Nanobody mutations against a bacterial DNA-binding protein

The target is a DNA-binding protein from Bacteria candidate phyla: MKPPRHAVRSLAPRILVAAALMVLSGCQGATPIKTLLDNPGQFDGKTVRIAGNVTSSVGVFGTGAYQVDDGTGTLIVVSKEGGAPREGAQVAVKGVFRAAFTFKTETAAVLLESERTTR

The starting nanobody binder, numbered sequentially along its chain: EVQLQASGGGLVQAGGSLRLSCAASGSTSNILSRAWYRQSPGKERELVAKSEGRVIEYADSVKGRFTISNDAAKNTVDLQMNSLKPEDTAVYYCNAKVLVFEGGIVTLTSVWGQGTQVTVSS

A model of the two together, with the target as the first chain:
């Protein structure tokens, strides 16, 4: 396999964390962000669930975007109605995965949010 | 508005070390990633190291020799470069990807710092 998308490869240091997260993921039904990003064609246009920590956010009155870090990768989530949760929040998000979403001049993979639970 | 200022470049002998620093001014809550790129004469700009949330990525050519780190107190992203080789000679640029609220919509944009020259003599 090519290494995991970035410097943190496969499950090495996160094997112990993955055992704990595997229990949590089984309870929440979340797909690891790395799985989505390593398989963009497979998941493009599909409804998926992710869970993790909000590491960046921006938004006003309804419209917002934020970054979720689940330890395997990061993914931008776009929200049209719920604004953006604060940096540091734990979230579970359901939405449609778009492998190549264009923001004016930049393209990125995103999740188009339909549901969010904040803890 | 995020602005980036890179520093720490210079001339060093092969086998030596340098530490680059990239200071961000402005709000950091909208920064998605911070990265170091480099460009050698006649070549395209290439990613050296990127920090995005807890995820860190390195170019294969620098793994084990370079370390990227964030210093939240100084609002910097640093690149510690050890065991430098003549092939590491380049202009180094820091980069941030940021979310911006503009005209009622969210956009994604890149911000680049000025380059800092690293020269490794044999």
């Amino acid at each position: 396999m090519k290494p995991p998308r970035h410097a943190v490869r496969s499950l090495a240091p996160r094997i112990l964390v993955a055992a704990a997260l595997m229990v949590l993921s089984g309870c929440q039904g979340a797909t690891p962000i790395k799985t989505l990003l390593d398989n963009p064609g497979q998941f493009d246009g599909k409804t998926v669930r992710i869970a993790g920590n909000v590491t960046s956010s921006v938004g006003v009155f309804g419209t917002g975007a934020y970054q979720v870090d689940d330890g395997t990768g990061t993914l931008i989530v776009v929200s049209k109605e719920g604004g953006a949760p604060r940096e540091g929040a734990q979230v579970a998000v359901k939405g449609v995965f778009r492998a190549a979403f264009t923001f004016k001049t930049e393209t990125a993979a995103v999740l188009l949010e339909s549901e969010r639970t904040t803890r | 508005e995020v602005q980036l200022q890179a520093s720490g470049g210079g001339l060093v002998q092969a086998g030596g070390s340098l530490r680059l620093s990239c200071a961000a001014s402005g709000s950091t809550s909208n920064i998605l990633s911070r990265a170091w790129y480099r460009q050698s004469p006649g070549k395209e700009r290439e990613l050296v190291a990127k920090s995005e949330g807890r995820v860190i990525e390195y170019a294969d050519s620098v793994k084990g020799r370079f370390t990227i780190s964030n210093d939240a107190a100084k609002n910097t992203v640093d690149l510690q470069m050890n065991s430098l080789k003549p092939e590491d000679t380049a202009v180094y640029y820091c980069n941030a990807k940021v979310l911006v609220f503009e005209g009622g919509i969210v956009t994604l944009t890149s911000v680049w710092g000025q380059g800092t020259q690293v020269t490794v003599s044999s």

All structures and outcomes here are computed predictions, untested by experiment.

1. The binder's L99, in CDR3, rests against target V58 and A65. Is L99W likely to reinforce the interaction? No, it likely undermines it. Tryptophan reaches target S56, A65, Y66 and I76 and hydrogen-bonds to Q67, but the binder shifts and several of CDR1's backbone hydrogen bonds break or rearrange. The ring is probably too bulky here, and the starting sequence remains the working design.

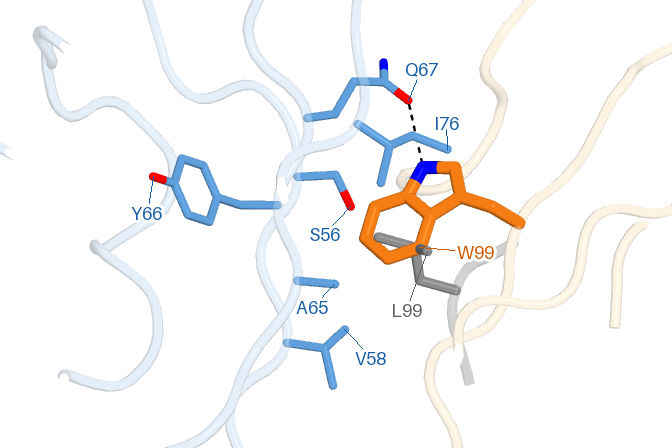
L99W near target V58, A65 and Q67, with the old side chain gray, the new one orange and target residues blue. Each close-up shows one of several predicted models, with close polar atoms joined by dashes; only those that persist from model to model count as bonds in the text.

2. The binder's E57, in CDR2, has no lasting contact with the target. Would you expect E57P to push affinity up or down? Down, by prediction. Proline makes no steady contact either, while binder R54 gains target G71 and binder F101 gains target G59. These contacts do not explain the loss, though proline may strain the backbone. E57 stays.

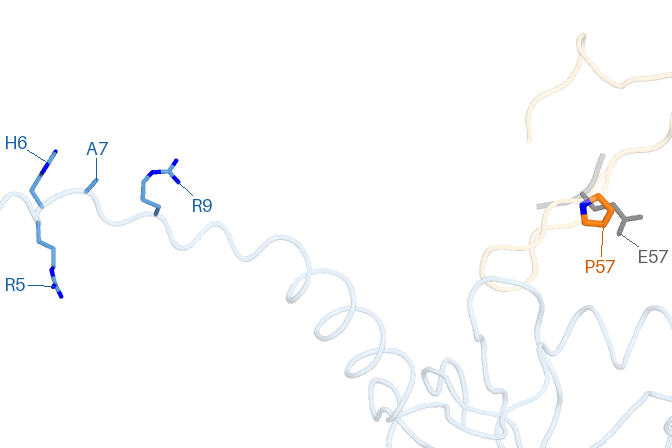
E57P with target R5, H6, A7 and R9.

3. In CDR2, the binder's R54 lies against target D69, forming a salt bridge and a backbone hydrogen bond. Does R54S affect binding? It seems to: predicted binding improves. Serine keeps the backbone bond and replaces the salt bridge with a side-chain hydrogen bond to D69. A short polar group may satisfy the aspartate without the cost of immobilizing a long side chain. R54S enters the working design.

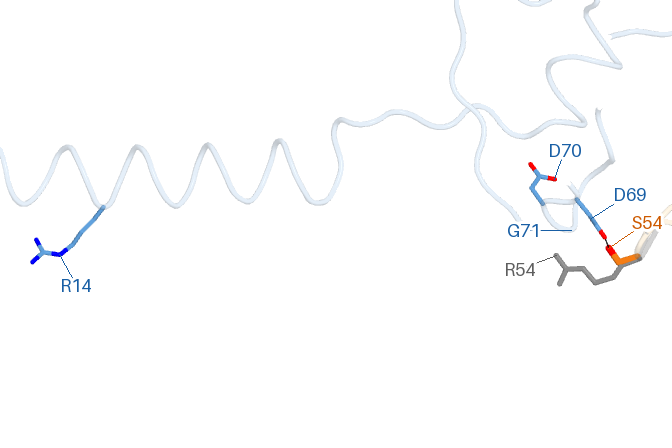
R54S beside target D69, D70 and G71.

4. The binder's V106, in CDR3, sits on target G64 and A65. Is the interaction likely to be strengthened by V106L? No, it is likely weakened. The binder adopts a different pose, with leucine on target I76. The loss may reflect that rearrangement more than the local fit of leucine. Valine stays.

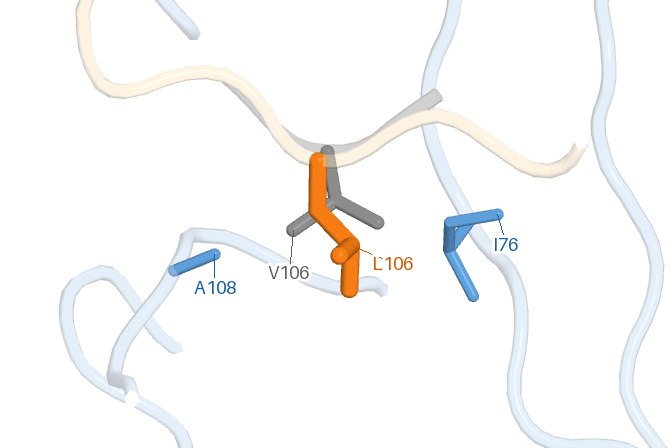
V106L with target I76 and A108, the old binder overlaid on the new pose.

5. The binder's S54 hydrogen-bonds to target D69, and its G104, in CDR3, only grazes target T63. Which way does S54I+G104F move affinity? Far down, in the prediction. Isoleucine keeps the backbone bond and leans on target D69 and G71, but cannot form serine's side-chain bond. Phenylalanine meets target V60 and F61, and binder E102 gains a salt bridge to target K104. This round alone cannot assign the blame, and neither mutation is kept.

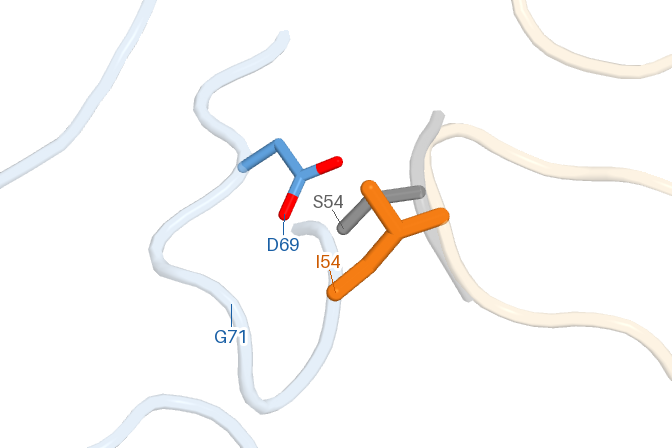
S54I beside target D69 and G71.

6. In CDR1, the binder's S29 makes backbone hydrogen bonds with target S56 and S57. Does S29Q change how the binder binds? Apparently so: modelled binding weakens. The bond to S57 disappears, as does the one from binder I31 to target S56. The longer side chain probably disturbs the loop's alignment with the target strand, so S29 stays.

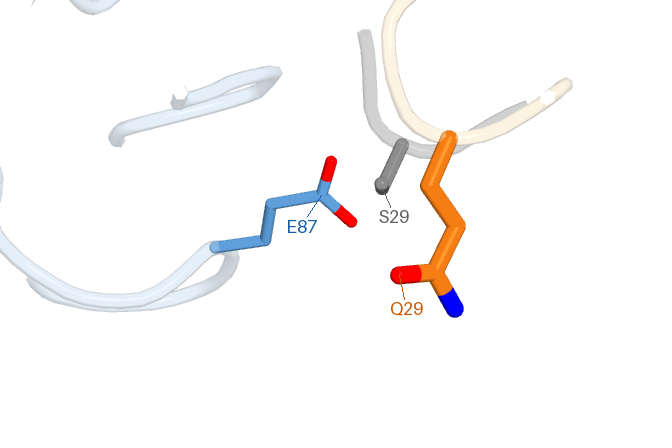
S29Q with target E87.

7. The binder's I31, also in CDR1, has a backbone hydrogen bond to target S56. Is I31V likely to reinforce the interaction? No, it likely leaves it as is. Valine makes the same bond, which needs no particular side chain. The working design keeps I31.

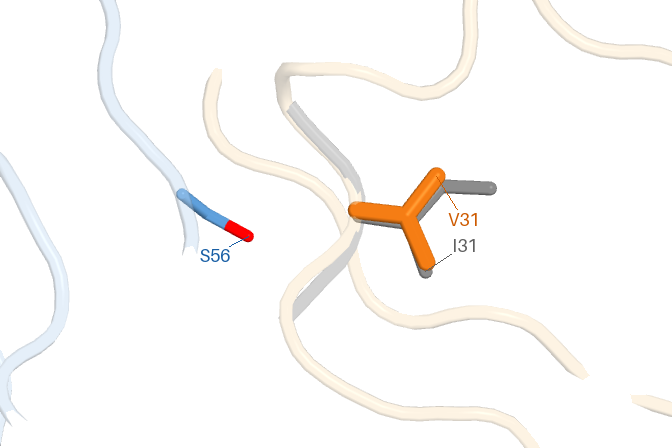
I31V beside target S56.

8. The binder's G104 just brushes target T63. In your view, does G104W raise or lower affinity? The prediction is that it rises. Tryptophan settles against target F61, and binder E102 forms a salt bridge with target K104. The ring plausibly covers an aromatic surface that glycine leaves bare. G104W joins the working design.

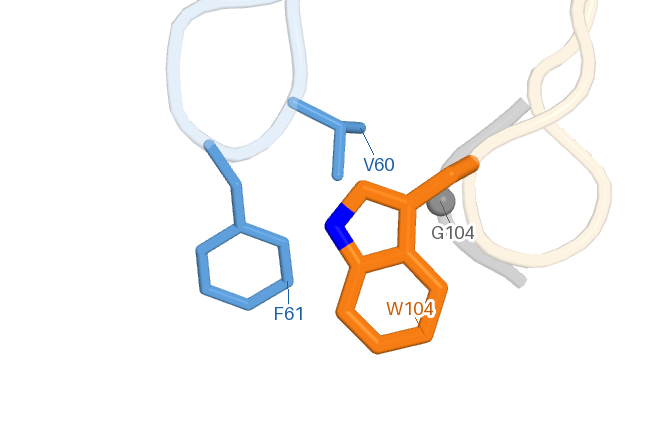
G104W beside target V60 and F61.

9. The binder's S54 hydrogen-bonds to target D69 through both backbone and side chain. Does the reversal S54R affect binding? It seems to: predicted binding weakens sharply. Arginine restores the salt bridge and bonds to the backbone of D69, while binder K97 pairs with target E106. The added contacts do not explain the drop, but it agrees with round 3 in favoring serine, which stays.

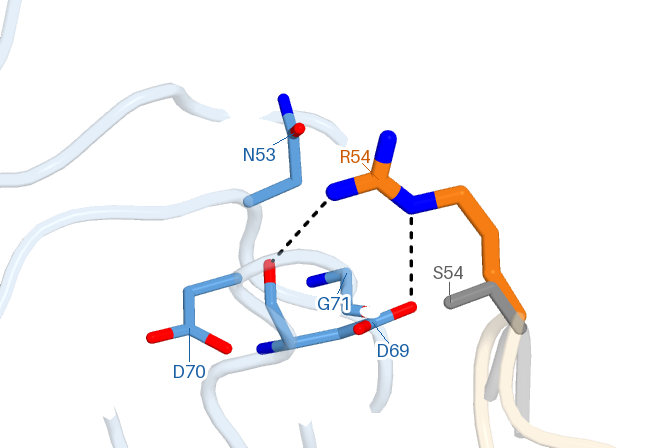
S54R with target N53, D69, D70 and G71.

10. The binder's I31 holds target S56 through a backbone bond. Is the interaction likely to gain from I31F? No, it likely stays much the same. The bond persists, and binder N30 adds a backbone bond to S56. With smaller and larger replacements both neutral, this side chain seems to matter little. I31 remains.

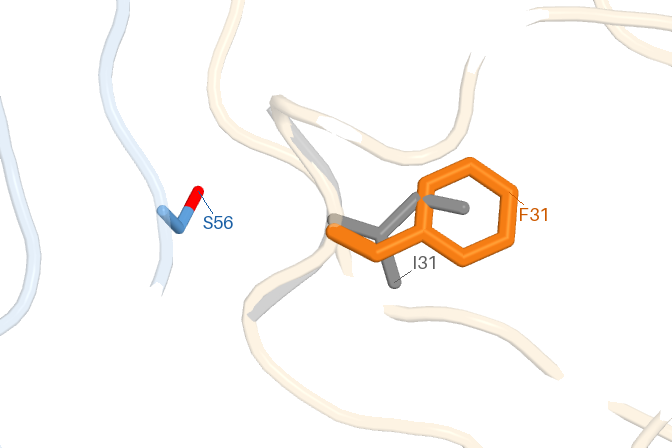
I31F beside target S56.

11. The binder's W104 lies against target F61. Does W104F push affinity up or down? Neither way, the prediction suggests. Phenylalanine touches target V60 and F61, so either ring appears to serve. This points to S54I as the likely culprit in round 5. The working design keeps W104.

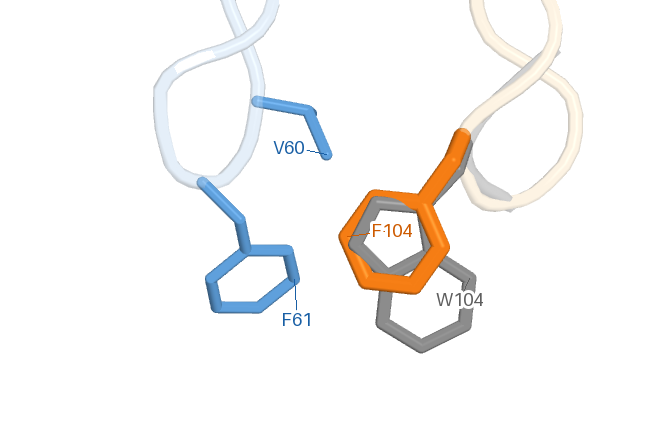
W104F beside target V60 and F61.

12. The binder's L99 now nestles among target V58, A65 and I76. Does L99Y make a difference to binding? It seems to: modelled binding becomes much weaker. Tyrosine touches target S56, V58, A65 and Y66 and hydrogen-bonds to the backbone of Y66 and Q67, but loses I76. As with tryptophan, new polar bonds apparently cannot make up for a poorer fit. L99 stays.

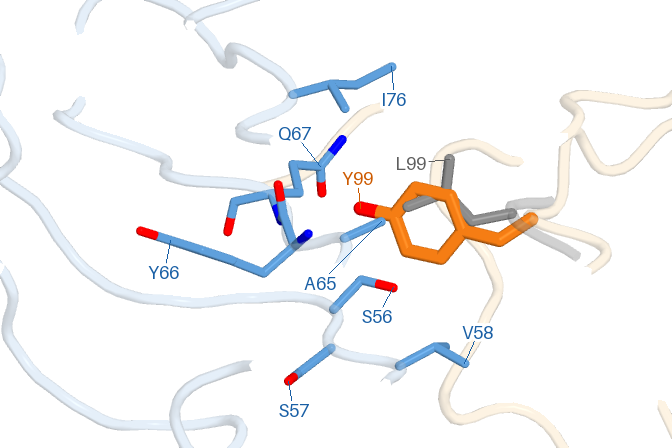
L99Y among target S56, V58, A65, Y66, Q67 and I76.

13. The binder's V55, in CDR2, touches target G73, and its V106 now rests on target A65 and F103. Is V55I+V106L likely to reinforce the interaction? Yes, it likely does. Isoleucine extends to target T72 as well as G73, leucine keeps A65 and F103, and binder K97 gains a salt bridge to target E106. Slightly larger hydrophobic groups may fill the interface better. V106L alone was unfavorable in round 4, but in a different design and pose, so neither mutation can take sole credit. Both enter the working design.

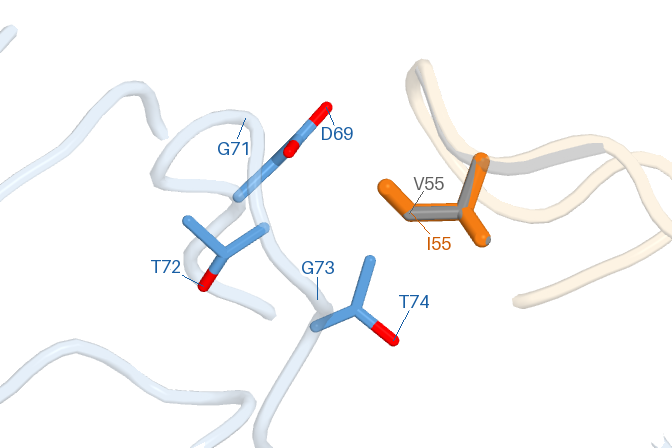
V55I with target T72, G73 and T74, the old binder overlaid on the new pose.

14. The binder's L32, in CDR1, lies on target Q67 and I76, and its F101, in CDR3, covers target V58, G59, V60, T63 and G64. Where would you expect L32S+F101M to take affinity? Down, as modelled. Serine retains a backbone bond to Q67 but loses leucine's packing, and methionine misses G64. Binder N30 gains a bond to target S56 and binder L108 reaches target I76, evidently without compensating. Either loss of nonpolar contact could be responsible, and neither mutation is kept.

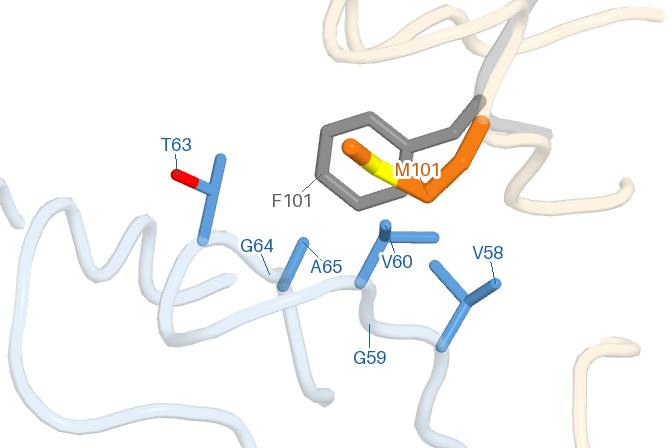
F101M over target V58, G59, V60, T63 and G64.

15. The binder's E57 has no stable partner, while its F101 spans the target surface from V58 to G64. Does E57L+F101R affect binding? It appears to: predicted binding falls steeply. In a different pose, leucine meets target V60, and arginine touches target A108 and forms a salt bridge with E106. A charge may be unwelcome on the largely nonpolar patch that phenylalanine covered, though the two effects cannot be separated. Both mutations are dropped.

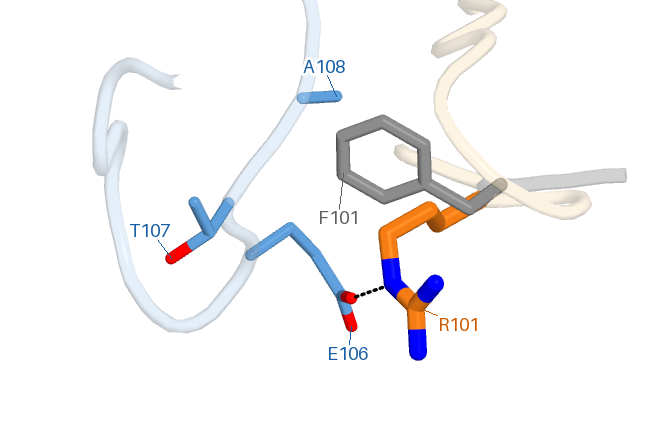
F101R with target E106, T107 and A108, the old binder overlaid on the new pose.

16. The binder's K50, in CDR2, makes no sustained contact with the target. Is K50D likely to strengthen the interaction? No, it likely undermines it badly. Aspartate finds no steady partner either, yet the pose changes. Direct contacts offer no explanation, although reversing the charge could unsettle the binder's own loops. K50 stays.

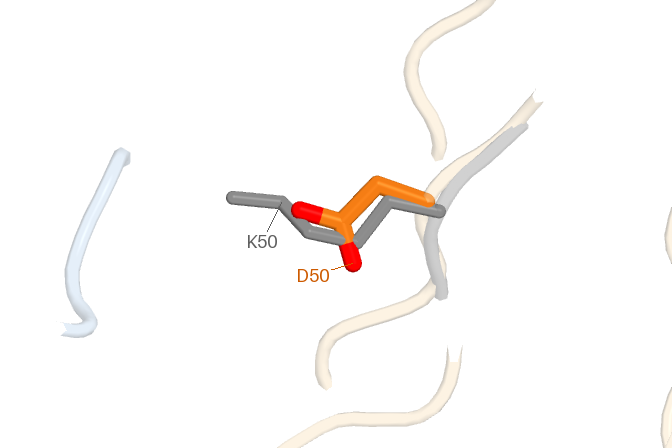
K50D, with the old binder overlaid on the new pose and no target residue near enough to draw.

17. The binder's L99 still sits among target V58, A65 and I76. With I55 and L106 now present, does L99Y push affinity up or down? Far down again, by prediction. Tyrosine hydrogen-bonds to target S56 and S57 and keeps V58 and A65, but leaves I76. Binder I55 and F101 find new contacts, yet F101 loses target V58, and the bonds from binder I31 to target S56 and binder E52 to target Q67 vanish. The ring probably crowds its neighbors, so L99 stays.

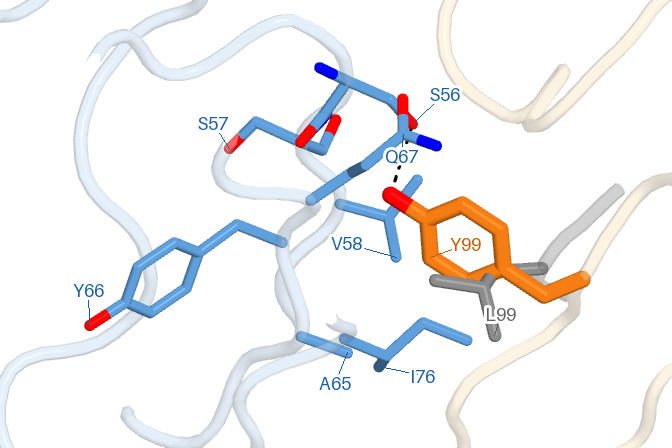
L99Y among target S56, S57, V58, A65, Q67 and I76.

The best design comes from round 13 and carries R54S+V55I+G104W+V106L. It is predicted to bind far better than the start, with a confidently modelled interface.

Its sequence is: EVQLQASGGGLVQAGGSLRLSCAASGSTSNILSRAWYRQSPGKERELVAKSEGSIIEYADSVKGRFTISNDAAKNTVDLQMNSLKPEDTAVYYCNAKVLVFEGWILTLTSVWGQGTQVTVSS

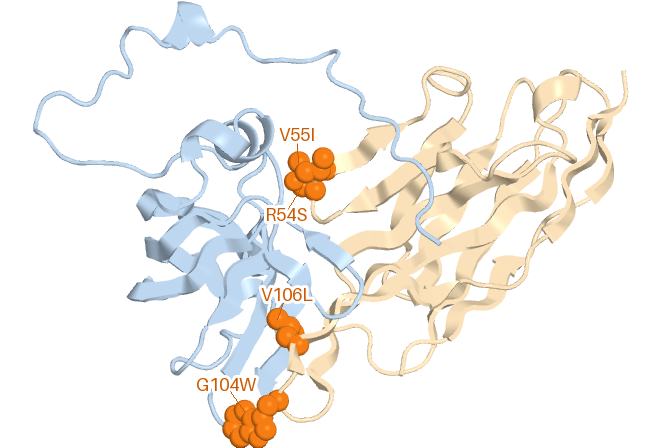
The final complex, with the target pale blue, the binder pale orange and the side chains that differ from the start as orange spheres.

The predictions favor a binder that covers the target's strands with well-fitted hydrophobic side chains from CDR3. Binder position 99 suits leucine, against target V58, A65 and I76. Position 101 does well with phenylalanine over target V58 to V60, T63 and G64, and position 104 takes tryptophan or phenylalanine against target F61. Binder L106 and L108 meet target F103, while binder K97 and E102 pair with target E106 and K104.

In CDR1, the models favor a small serine at 29, preserving backbone bonds to target S56 and S57, and retain leucine at 32 against target Q67 and I76. Position 31 tolerates varied hydrophobic residues. In CDR2, they favor serine at 54 beside target D69, with binder E52 bonding to target Q67 and T74. Isoleucine at 55, on target T72 and G73, is favored together with leucine at 106.

The predictions argue against large aromatics at binder position 99, arginine and probably isoleucine at 54, glutamine at 29, proline at 57 and aspartate at 50. They also disfavor the paired mutations that replace F101. Extra hydrogen bonds or salt bridges do not by themselves promise stronger predicted binding.